# An antibody Fv against a basic surface of a bacterial toxin

The site on this bacterial toxin is crowded with arginines and lysines, with a few hydrophobic side chains among them. A binder has to accommodate those long, flexible, positive groups while paying the cost of stripping water from them.

Target sequence: MKSIKWGLLKNERLKTTRGASFEDIINSRLVAIKIHPHRKGQSIMLFEFKNYIWIAPYIEDEKDIFFKTLYPSRKYTKLYRKGELK

Starting Fv: VH: QVQLLESGGKLVKPGGSLRLSCAASGFTFRGDLMIWIRQAPGKGLEWISYITNDGSLKIYADSLMGRFTISRDNAKNSLYLQMNSLRTEDTAVYYCARRDIIVPKDDEPLDKIGHWGQGTLVTVSS VL: DIVMTQSPLSLPVTPGEPASISCRSSQSLLYSSANDDLEWYLQKPGQSPQLLIYLVDNRFSGVPDRFSGSGSGTDFTLKISRVEAEDAGVYYCMQEFNERLTFGGGTKVEIK

Predicted structure:
Amino acid sequence: MKSIKWGLLKNERLKTTRGASFEDIINSRLVAIKIHPHRKGQSIMLFEFKNYIWIAPYIEDEKDIFFKTLYPSRKYTKLYRKGELK
Amino acid sequence: QVQLLESGGKLVKPGGSLRLSCAASGFTFRGDLMIWIRQAPGKGLEWISYITNDGSLKIYADSLMGRFTISRDNAKNSLYLQMNSLRTEDTAVYYCARRDIIVPKDDEPLDKIGHWGQGTLVTVSS
Amino acid sequence: DIVMTQSPLSLPVTPGEPASISCRSSQSLLYSSANDDLEWYLQKPGQSPQLLIYLVDNRFSGVPDRFSGSGSGTDFTLKISRVEAEDAGVYYCMQEFNERLTFGGGTKVEIK
Repeated sequence: MKSIKWGLLKNERLKTTRGASFEDIINSRLVAIKIHPHRKGQSIMLFEFKNYIWIAPYIEDEKDIFFKTLYPSRKYTKLYRKGELK
Repeated sequence: QVQLLESGGKLVKPGGSLRLSCAASGFTFRGDLMIWIRQAPGKGLEWISYITNDGSLKIYADSLMGRFTISRDNAKNSLYLQMNSLRTEDTAVYYCARRDIIVPKDDEPLDKIGHWGQGTLVTVSS
Repeated sequence: DIVMTQSPLSLPVTPGEPASISCRSSQSLLYSSANDDLEWYLQKPGQSPQLLIYLVDNRFSGVPDRFSGSGSGTDFTLKISRVEAEDAGVYYCMQEFNERLTFGGGTKVEIK
């Protein structure tokens, strides 16, 4: 079992600047997991939070999953609402 | 048309206090994280502090030892730096800066220092 | 705090020649929470600094393609393929480990 971690100061900044915390997001419904299209060794988790798709890029090793940031996605929200997001 | 204008820099004696202001326009000030950065004459850049958009979180460089306080007034679109117990080493140009959000082609927003003020000179001398 | 060490401190360059500036961090940046941590800034004489490169190798809007960044971990490089007179100034690398900022000491590029 891997531990879930994130930067504490980053989490506080996300609450105020983007309106969501890592706690909010990990307690939301996971919709998809994808390989990060541009960053080697990273993946993204897609969550549905307040009727919007949020992207959580992360890295992992043998012990930990480390969430790096959070942001909402217009693109995946559109796909999700159409039933086209896998 | 983003504009950041610092003011209040002047000559102050060691041990004195000074309050710097930064007037912001051309963007939604209350939505952005704001930063103070300084540059001593002939020296490099040094980050001082930043404050989140609602003022709930204030972070300082360790080297300041609690002598400086960052604050903001979102109703006045203004950022402040209160400097106490000033030392000659605090002589510098003080820049107000904005953490811009850049949305790259992969839709991941990035927080960068994209806008800087002109700076205000603080001189601490006997 | 993470120390950013730049070299060289001064770099005289003949116009049209390449330039290369090095930046080394005291800790690896690979596992930082600020994945967009390594940036390059230019401060032209008498001006405020301006962003050139973010996320190690991405040019900011309006930055000419003669500027490029590279590196990973602790070692990072800014290259200018053909230096122009307008490129004169002091170049700074910057990182944002644990949401705290540190700048390198600067590299002064002078046009000969």

All structures and outcomes here are computed, with each predicted complex judged at its interface, and nothing is measured. Numbering is sequential along each chain. Binder residues are labelled VH or VL, and unlabelled residues belong to the target. Each variant is built on and compared with the incumbent, the best design so far, and its substitutions are dropped unless it takes over.

## The binder loops facing L9 to T16 and F66

The first variant combines L to N at VH position 57 with S to F at VL position 33. VH L57 packs on L9 and E12, while VL S33 grazes F66 and K68. Predicted affinity declines sharply. No reliable pose emerges, so lost hydrophobic packing and added bulk are both only possible causes.

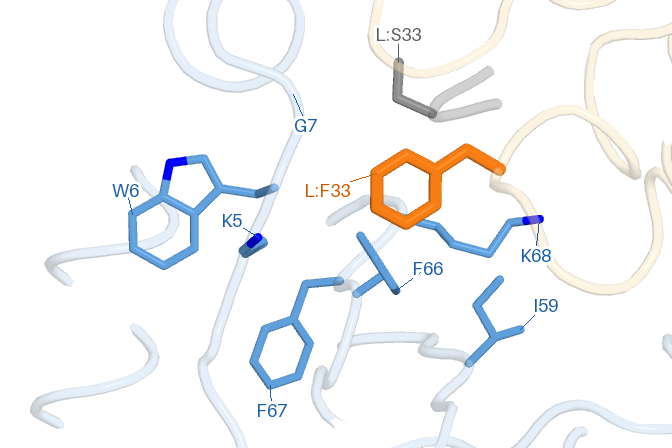
S to F at VL position 33 near F66 and K68, with the old side chain gray, the new one orange and target residues blue. Here and below, any dashes link polar atoms that lie close in one sampled model; the discussion ignores those that don't recur across predictions.

Next come P to E at VH position 109 and E to D at VL position 99. The proline rests on Y71, and the glutamate lies against L9 and K10 and forms a salt bridge with R13. This variant is modelled as a much weaker binder, with no dependable pose. Aspartate keeps the charge but may lack the reach, and removing proline may loosen CDR-H3.

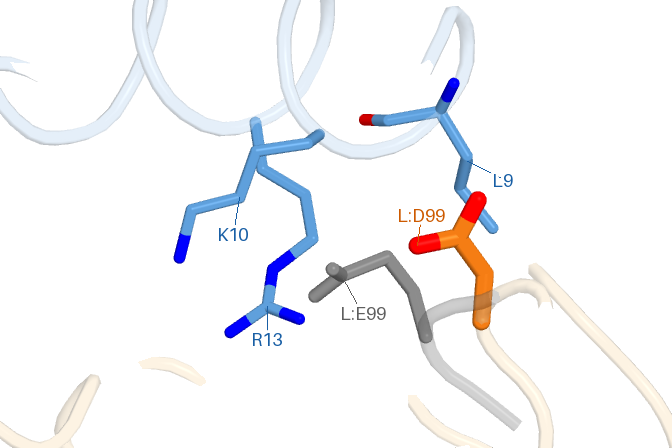
E to D at VL position 99, overlaid on the earlier pose, with L9, K10 and R13.

Another variant has D to L at VH position 54, Y to F at VL position 31 and E to K at VL position 99. The original residues touch T16, the I59/F66 patch and the L9/K10/R13 cluster, respectively. Versus the incumbent, it is predicted to be by far the weaker binder. Its placement is uncertain, but reversing a charge beside K10 and R13 is a natural suspect.

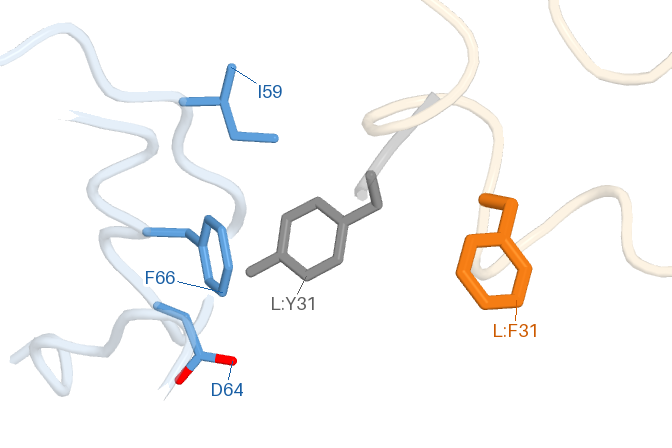
Y to F at VL position 31, overlaid on the earlier pose, with I59, D64 and F66.

## CDR-H3 against R39 and Y71

In VH, L to I at position 57 joins E to A at position 108 and P to V at position 109. The leucine covers L9 and E12, the glutamate pairs with R39 and hydrogen-bonds to H36, and both CDR-H3 residues touch Y71. Together the substitutions produce a loss in predicted binding. The pose is unresolved, though alanine clearly cannot supply the glutamate's polar bonds.

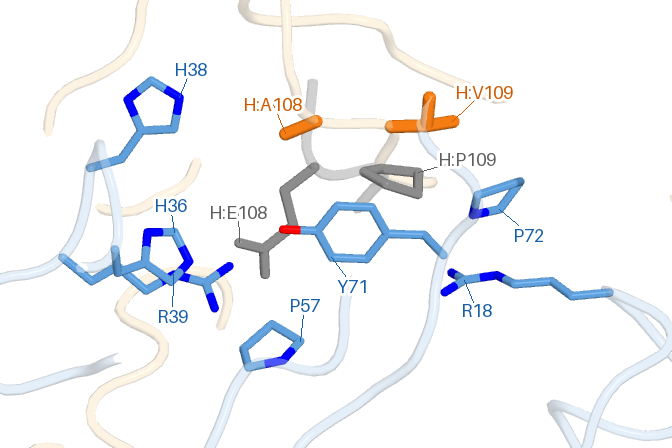
E to A at VH position 108 and P to V at VH position 109, with H36, R39 and Y71.

The same stretch of VH receives E to V at position 108, P to I at position 109 and L to W at position 110. The first two residues sit on Y71, with the glutamate also holding H36 and R39, and the leucine just brushes R39. Carrying these, the Fv is expected to bind far more weakly, and it finds no convincing pose. An all-hydrophobic stretch probably makes a poor partner for R39.

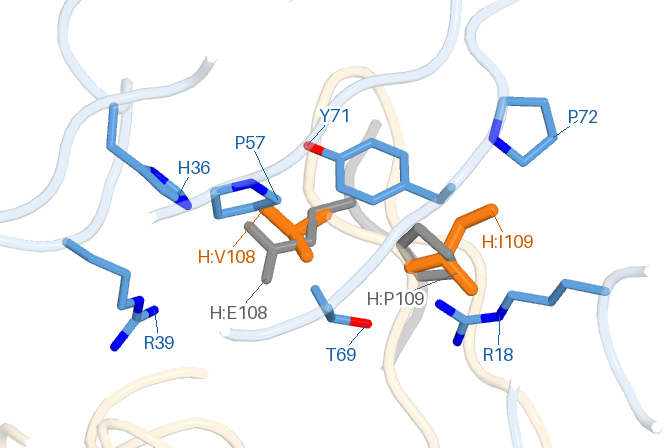
E to V at VH position 108 and P to I at VH position 109, with R39 and Y71.

## Around R13 and T16

Three VH substitutions follow: T to L at position 52, S to G at position 56 and R to Y at position 99. The threonine skims R13 and T16, the serine skims T16, and the arginine puts its positive charge near R13. Their computed effect is to weaken binding. Removing an apparent repulsion is not enough here, and without a trustworthy pose the cause stays open.

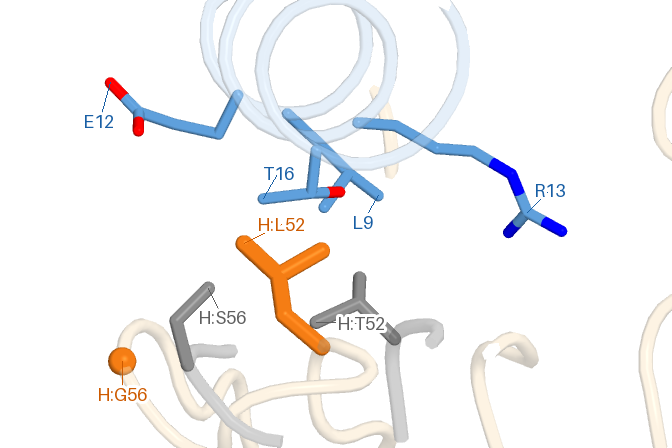
T to L at VH position 52 and S to G at VH position 56, with R13 and T16.

The next variant has L to R at VH position 33, S to F at VH position 56 and L to I at VL position 30. VH L33 packs on R13, while the other two lightly touch T16 and I59, respectively. Predicted affinity improves greatly, and this becomes the incumbent.

VH R33 packs on R13 despite their like charges, VH F56 still only grazes T16, and VL I30 meets D61 and D64. R13 no longer sits near VH R99 and loses its salt bridges to VH D111 and VL E96. VL E96 pairs with K10 instead, VL D36 hydrogen-bonds to Q42, and VL A34 packs on K68. The gain may come from this wider rearrangement.

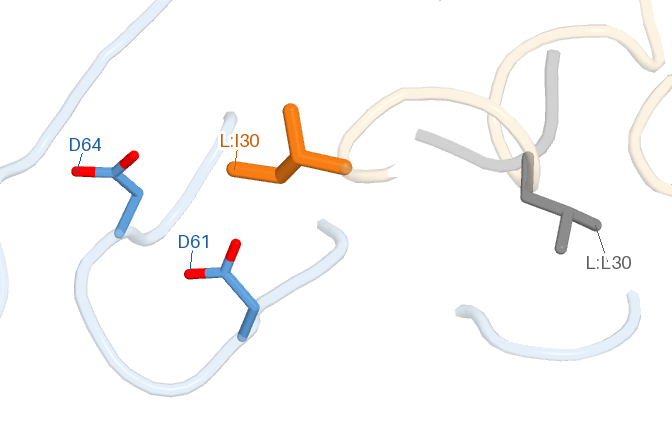
L to I at VL position 30, with the old binder overlaid on the new pose, beside D61 and D64.

R to Q at VH position 33 is then combined with L to I at VH position 57 and S to M at VL position 33. The arginine lies on R13, the leucine on E12 and R13, and the serine touches I59 and makes a backbone hydrogen bond to Q42. This variant is modelled as a much weaker binder. The glutamine hydrogen-bonds to R13, but the isoleucine keeps only E12 and the methionine loses Q42. VL A34 and VL D36 both let go of K68, suggesting that CDR-L1 is seated less well.

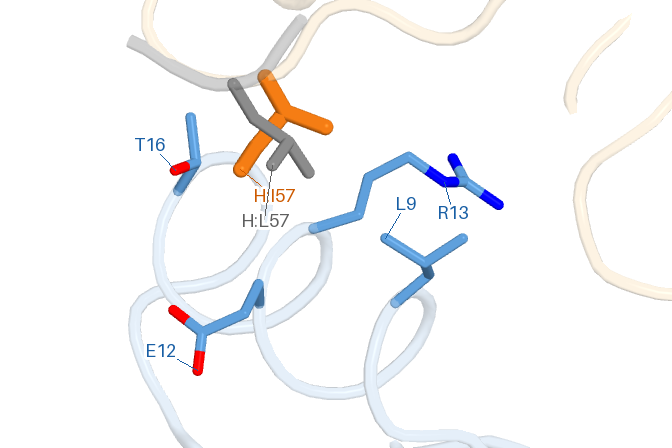
L to I at VH position 57, with L9, E12, R13 and T16.

R to L at VH position 33 and F to S at VH position 56 restore the starting residues where the incumbent packs on R13 and grazes T16. This variant is predicted to be the weaker binder. The serine hydrogen-bonds to T16 and the leucine packs on R13, which returns to VH R99 and VH D111. Light-chain contacts with K10, F66 and K68 are lost. VL I30 alone therefore seems insufficient for the earlier gain, although the two VH substitutions remain unseparated.

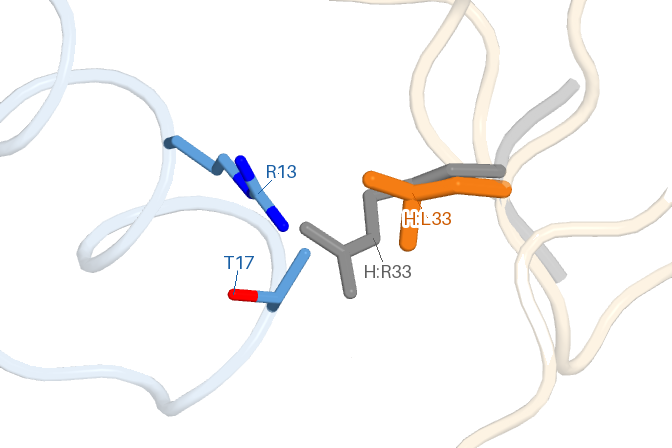
R to L at VH position 33, with R13 and T17.

R to V at VH position 33 comes with F to W at VL position 97, replacing residues that pack on R13 and F66, respectively. The pair produces a large loss in computed binding. Both new side chains make only glancing contact, R13 again sits near VH R99 and VH D111, and VL E96 releases K10. The recurring pattern suggests that VH R33 helps position R13.

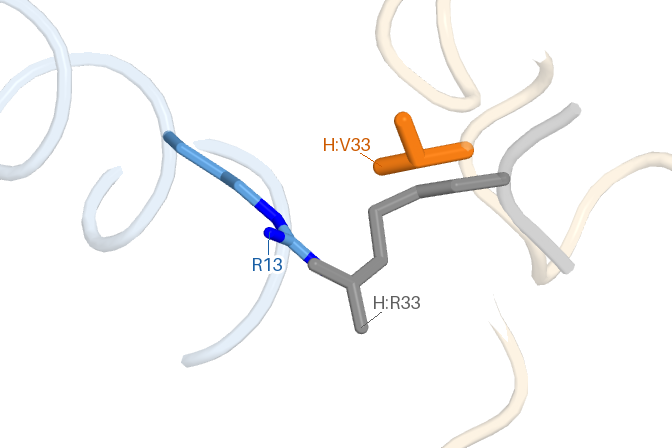
R to V at VH position 33, with R13.

## The H38 to Q42 loop and its neighbours

This variant carries D to M at VH position 54 and D to L at VL position 36. The VH aspartate hardly reaches T16, whereas the VL aspartate bridges R39 and K68 and hydrogen-bonds to Q42. The Fv is expected to bind more weakly than the incumbent. Neither replacement keeps a steady contact, and losing the three polar partners of VL D36 is the likelier cause.

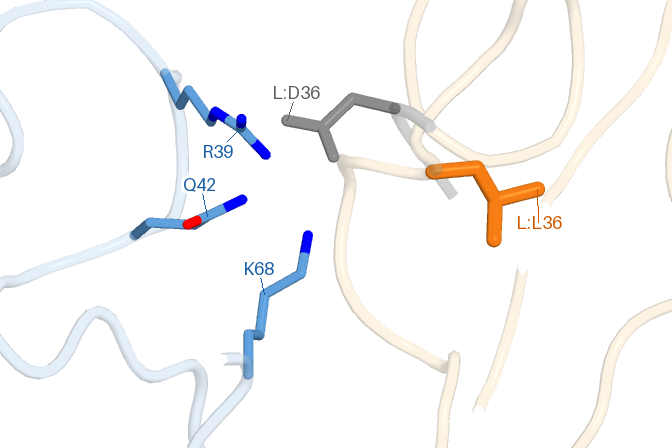
D to L at VL position 36, with R39, Q42 and K68.

P to K at VH position 109 accompanies Y to K at VL position 31 and D to N at VL position 37. The proline packs on R18 and Y71, the tyrosine packs on F66, and the aspartate pairs with R39. The predicted effect is to weaken binding severely, leaving no credible pose. All three substitutions make the Fv more positive, which probably suits this basic surface poorly.

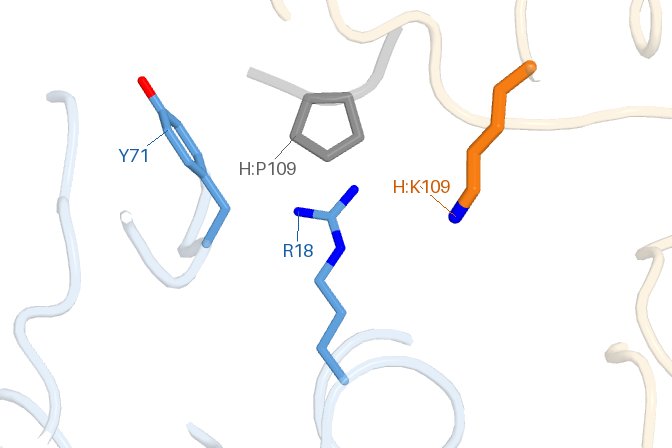
P to K at VH position 109, overlaid on the earlier pose, with R18 and Y71.

Next are P to G at VH position 104, which has no steady target contact, and L to Q at VL position 55, which packs on R39. Predicted affinity improves, and this variant takes over as incumbent. The glutamine keeps the packing and adds a hydrogen bond to R39. The glycine makes no lasting contact but may let CDR-H3 settle, since VH K105 now packs on H38 and VH D107 on R74. Either substitution could be responsible.

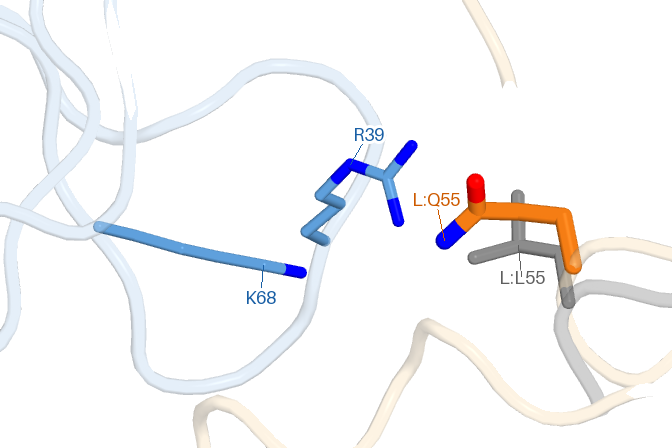
L to Q at VL position 55, with R39 and K68.

D to L at VH position 106 is paired with S to T at VL position 33. The aspartate hydrogen-bonds to H38 and bridges to K75, and the serine's backbone bonds to Q42. The result is modelled as a weaker binder. The threonine preserves the backbone bond, and the leucine packs on P37, H38, I55 and Y76. That broader packing apparently fails to repay the lost polar bonds.

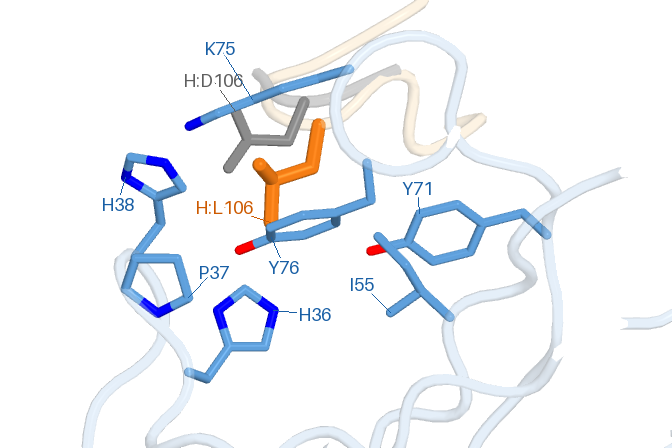
D to L at VH position 106, with P37, H38, I55, K75 and Y76.

## CDR-L3 and the surrounding loops

In VL, E to D at position 96, F to L at position 97 and E to D at position 99 come together. VL E96 pairs with K10, VL F97 packs on F66, and VL E99 lies on L9 while bridging K10 and R13. Versus the incumbent, this is predicted to be much the weaker binder. Of these contacts, only the salt bridge from VL position 99 to R13 survives. The charges are unchanged, so side-chain reach probably matters.

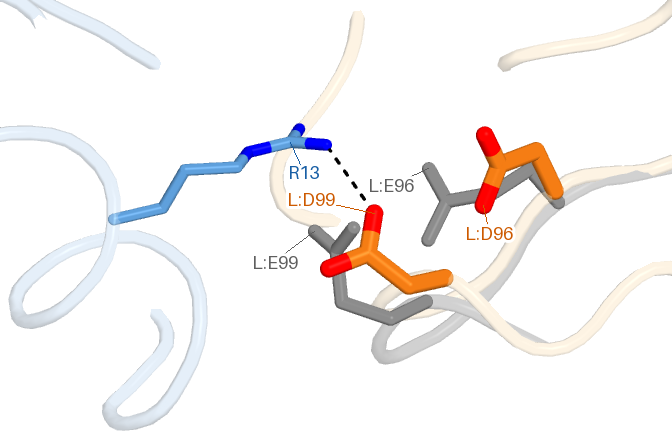
E to D at VL positions 96 and 99, with the old binder overlaid on the new pose, near R13.

Y to E at VH position 50 joins P to W at VH position 109 and Q to D at VL position 55. The tyrosine brushes R13, the proline sits on R18 and Y71, and the glutamine bonds to R39. The set produces a large loss in predicted binding. The pose shifts: the glutamate meets L9, the tryptophan meets T17, and the aspartate has no steady partner. CDR-H3 loses bonds to R74 and K75, so extra negative charge seems little help without the right fit.

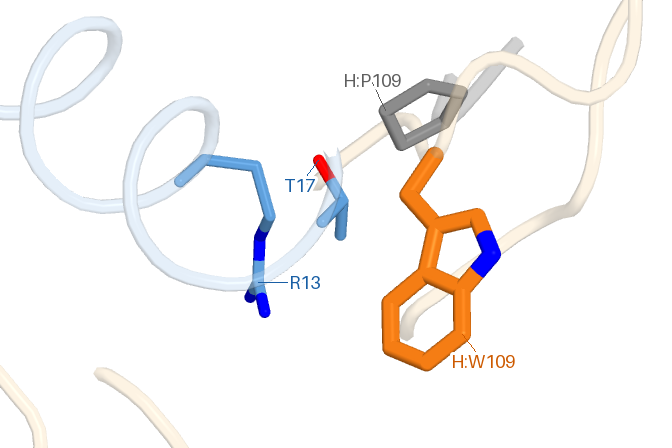
P to W at VH position 109, with the old binder overlaid on the new pose, near R13 and T17.

T to H at VH position 52 and A to Y at VL position 34 enlarge two lightly engaged residues. The threonine skims R13, T16 and T17, and the alanine skims Q42, I59 and K68. Carrying both, the Fv is expected to bind far more weakly. The histidine packs on T16 and T17 and the tyrosine on I59, but VH R33 stops packing on R13 and VL S33 loses its bond to Q42. The added bulk may displace more useful contacts.

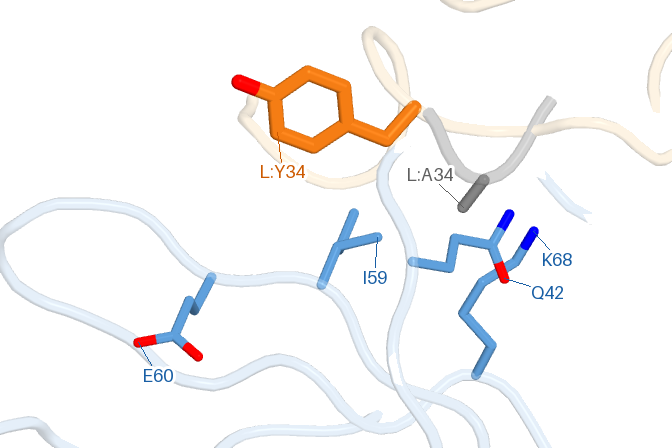
A to Y at VL position 34, with Q42, I59 and K68.

In VH, F to L at position 56 comes with D to Y at position 107 and E to V at position 108. The phenylalanine grazes T16, the aspartate grips the side chain and backbone of R74, and the glutamate pairs with R39 and rests on Y71. The computed effect is to weaken binding drastically. No reliable pose is found, plausibly because two salt bridges are removed at once.

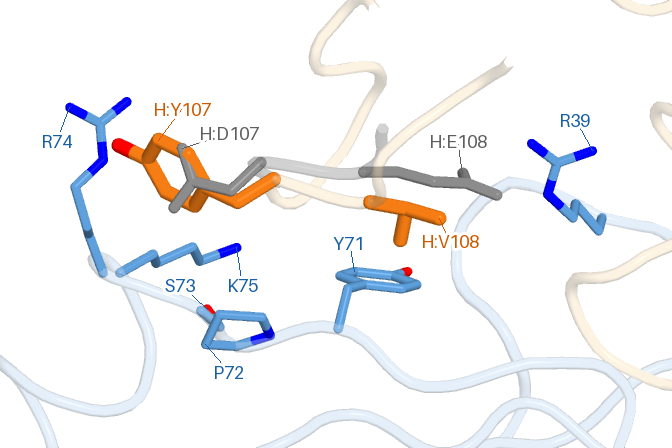
D to Y at VH position 107 and E to V at VH position 108, overlaid on the earlier pose, with R39, Y71 and R74.

## The assembled interface

The best design carries VH R33, F56 and G104 with VL I30 and Q55. It is predicted to bind far better than the start, with a confidently modelled interface.

Final Fv: VH: QVQLLESGGKLVKPGGSLRLSCAASGFTFRGDRMIWIRQAPGKGLEWISYITNDGFLKIYADSLMGRFTISRDNAKNSLYLQMNSLRTEDTAVYYCARRDIIVGKDDEPLDKIGHWGQGTLVTVSS VL: DIVMTQSPLSLPVTPGEPASISCRSSQSLIYSSANDDLEWYLQKPGQSPQLLIYQVDNRFSGVPDRFSGSGSGTDFTLKISRVEAEDAGVYYCMQEFNERLTFGGGTKVEIK

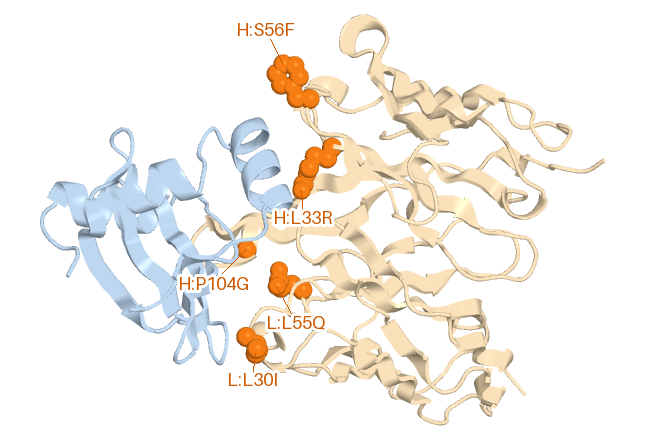
The final complex, with the target pale blue, the binder pale orange and side chains that differ from the start as orange spheres.

Since substitutions come in groups, the preferences at single positions are inferences. The predictions favor well-placed carboxylates: VH D106 for K75, VH D107 for R74, VH E108 for R39, and VL D36 and D37 around R39 and K68. At VL positions 96 and 99, they favor the length of glutamate for reaching K10 and R13. VL Q55 offers R39 a neutral hydrogen-bond partner, and VH R33 is favored against R13 despite its charge.

Packing comes from VH L57 on E12 and R13, VH I59 on L9, VH P109 on R18 and Y71, and VL Y31 and F97 on F66. Backbone hydrogen bonds add to this, with VL N98 bonding to the main chain of L8 to K10 and the main chain of VL S33 bonding to Q42.

The predictions argue against trading the interface acids for hydrophobic residues, shortening the CDR-L3 glutamates, introducing lysines against the basic surface, replacing VH P109, or crowding VH position 52 and VL positions 33 and 34.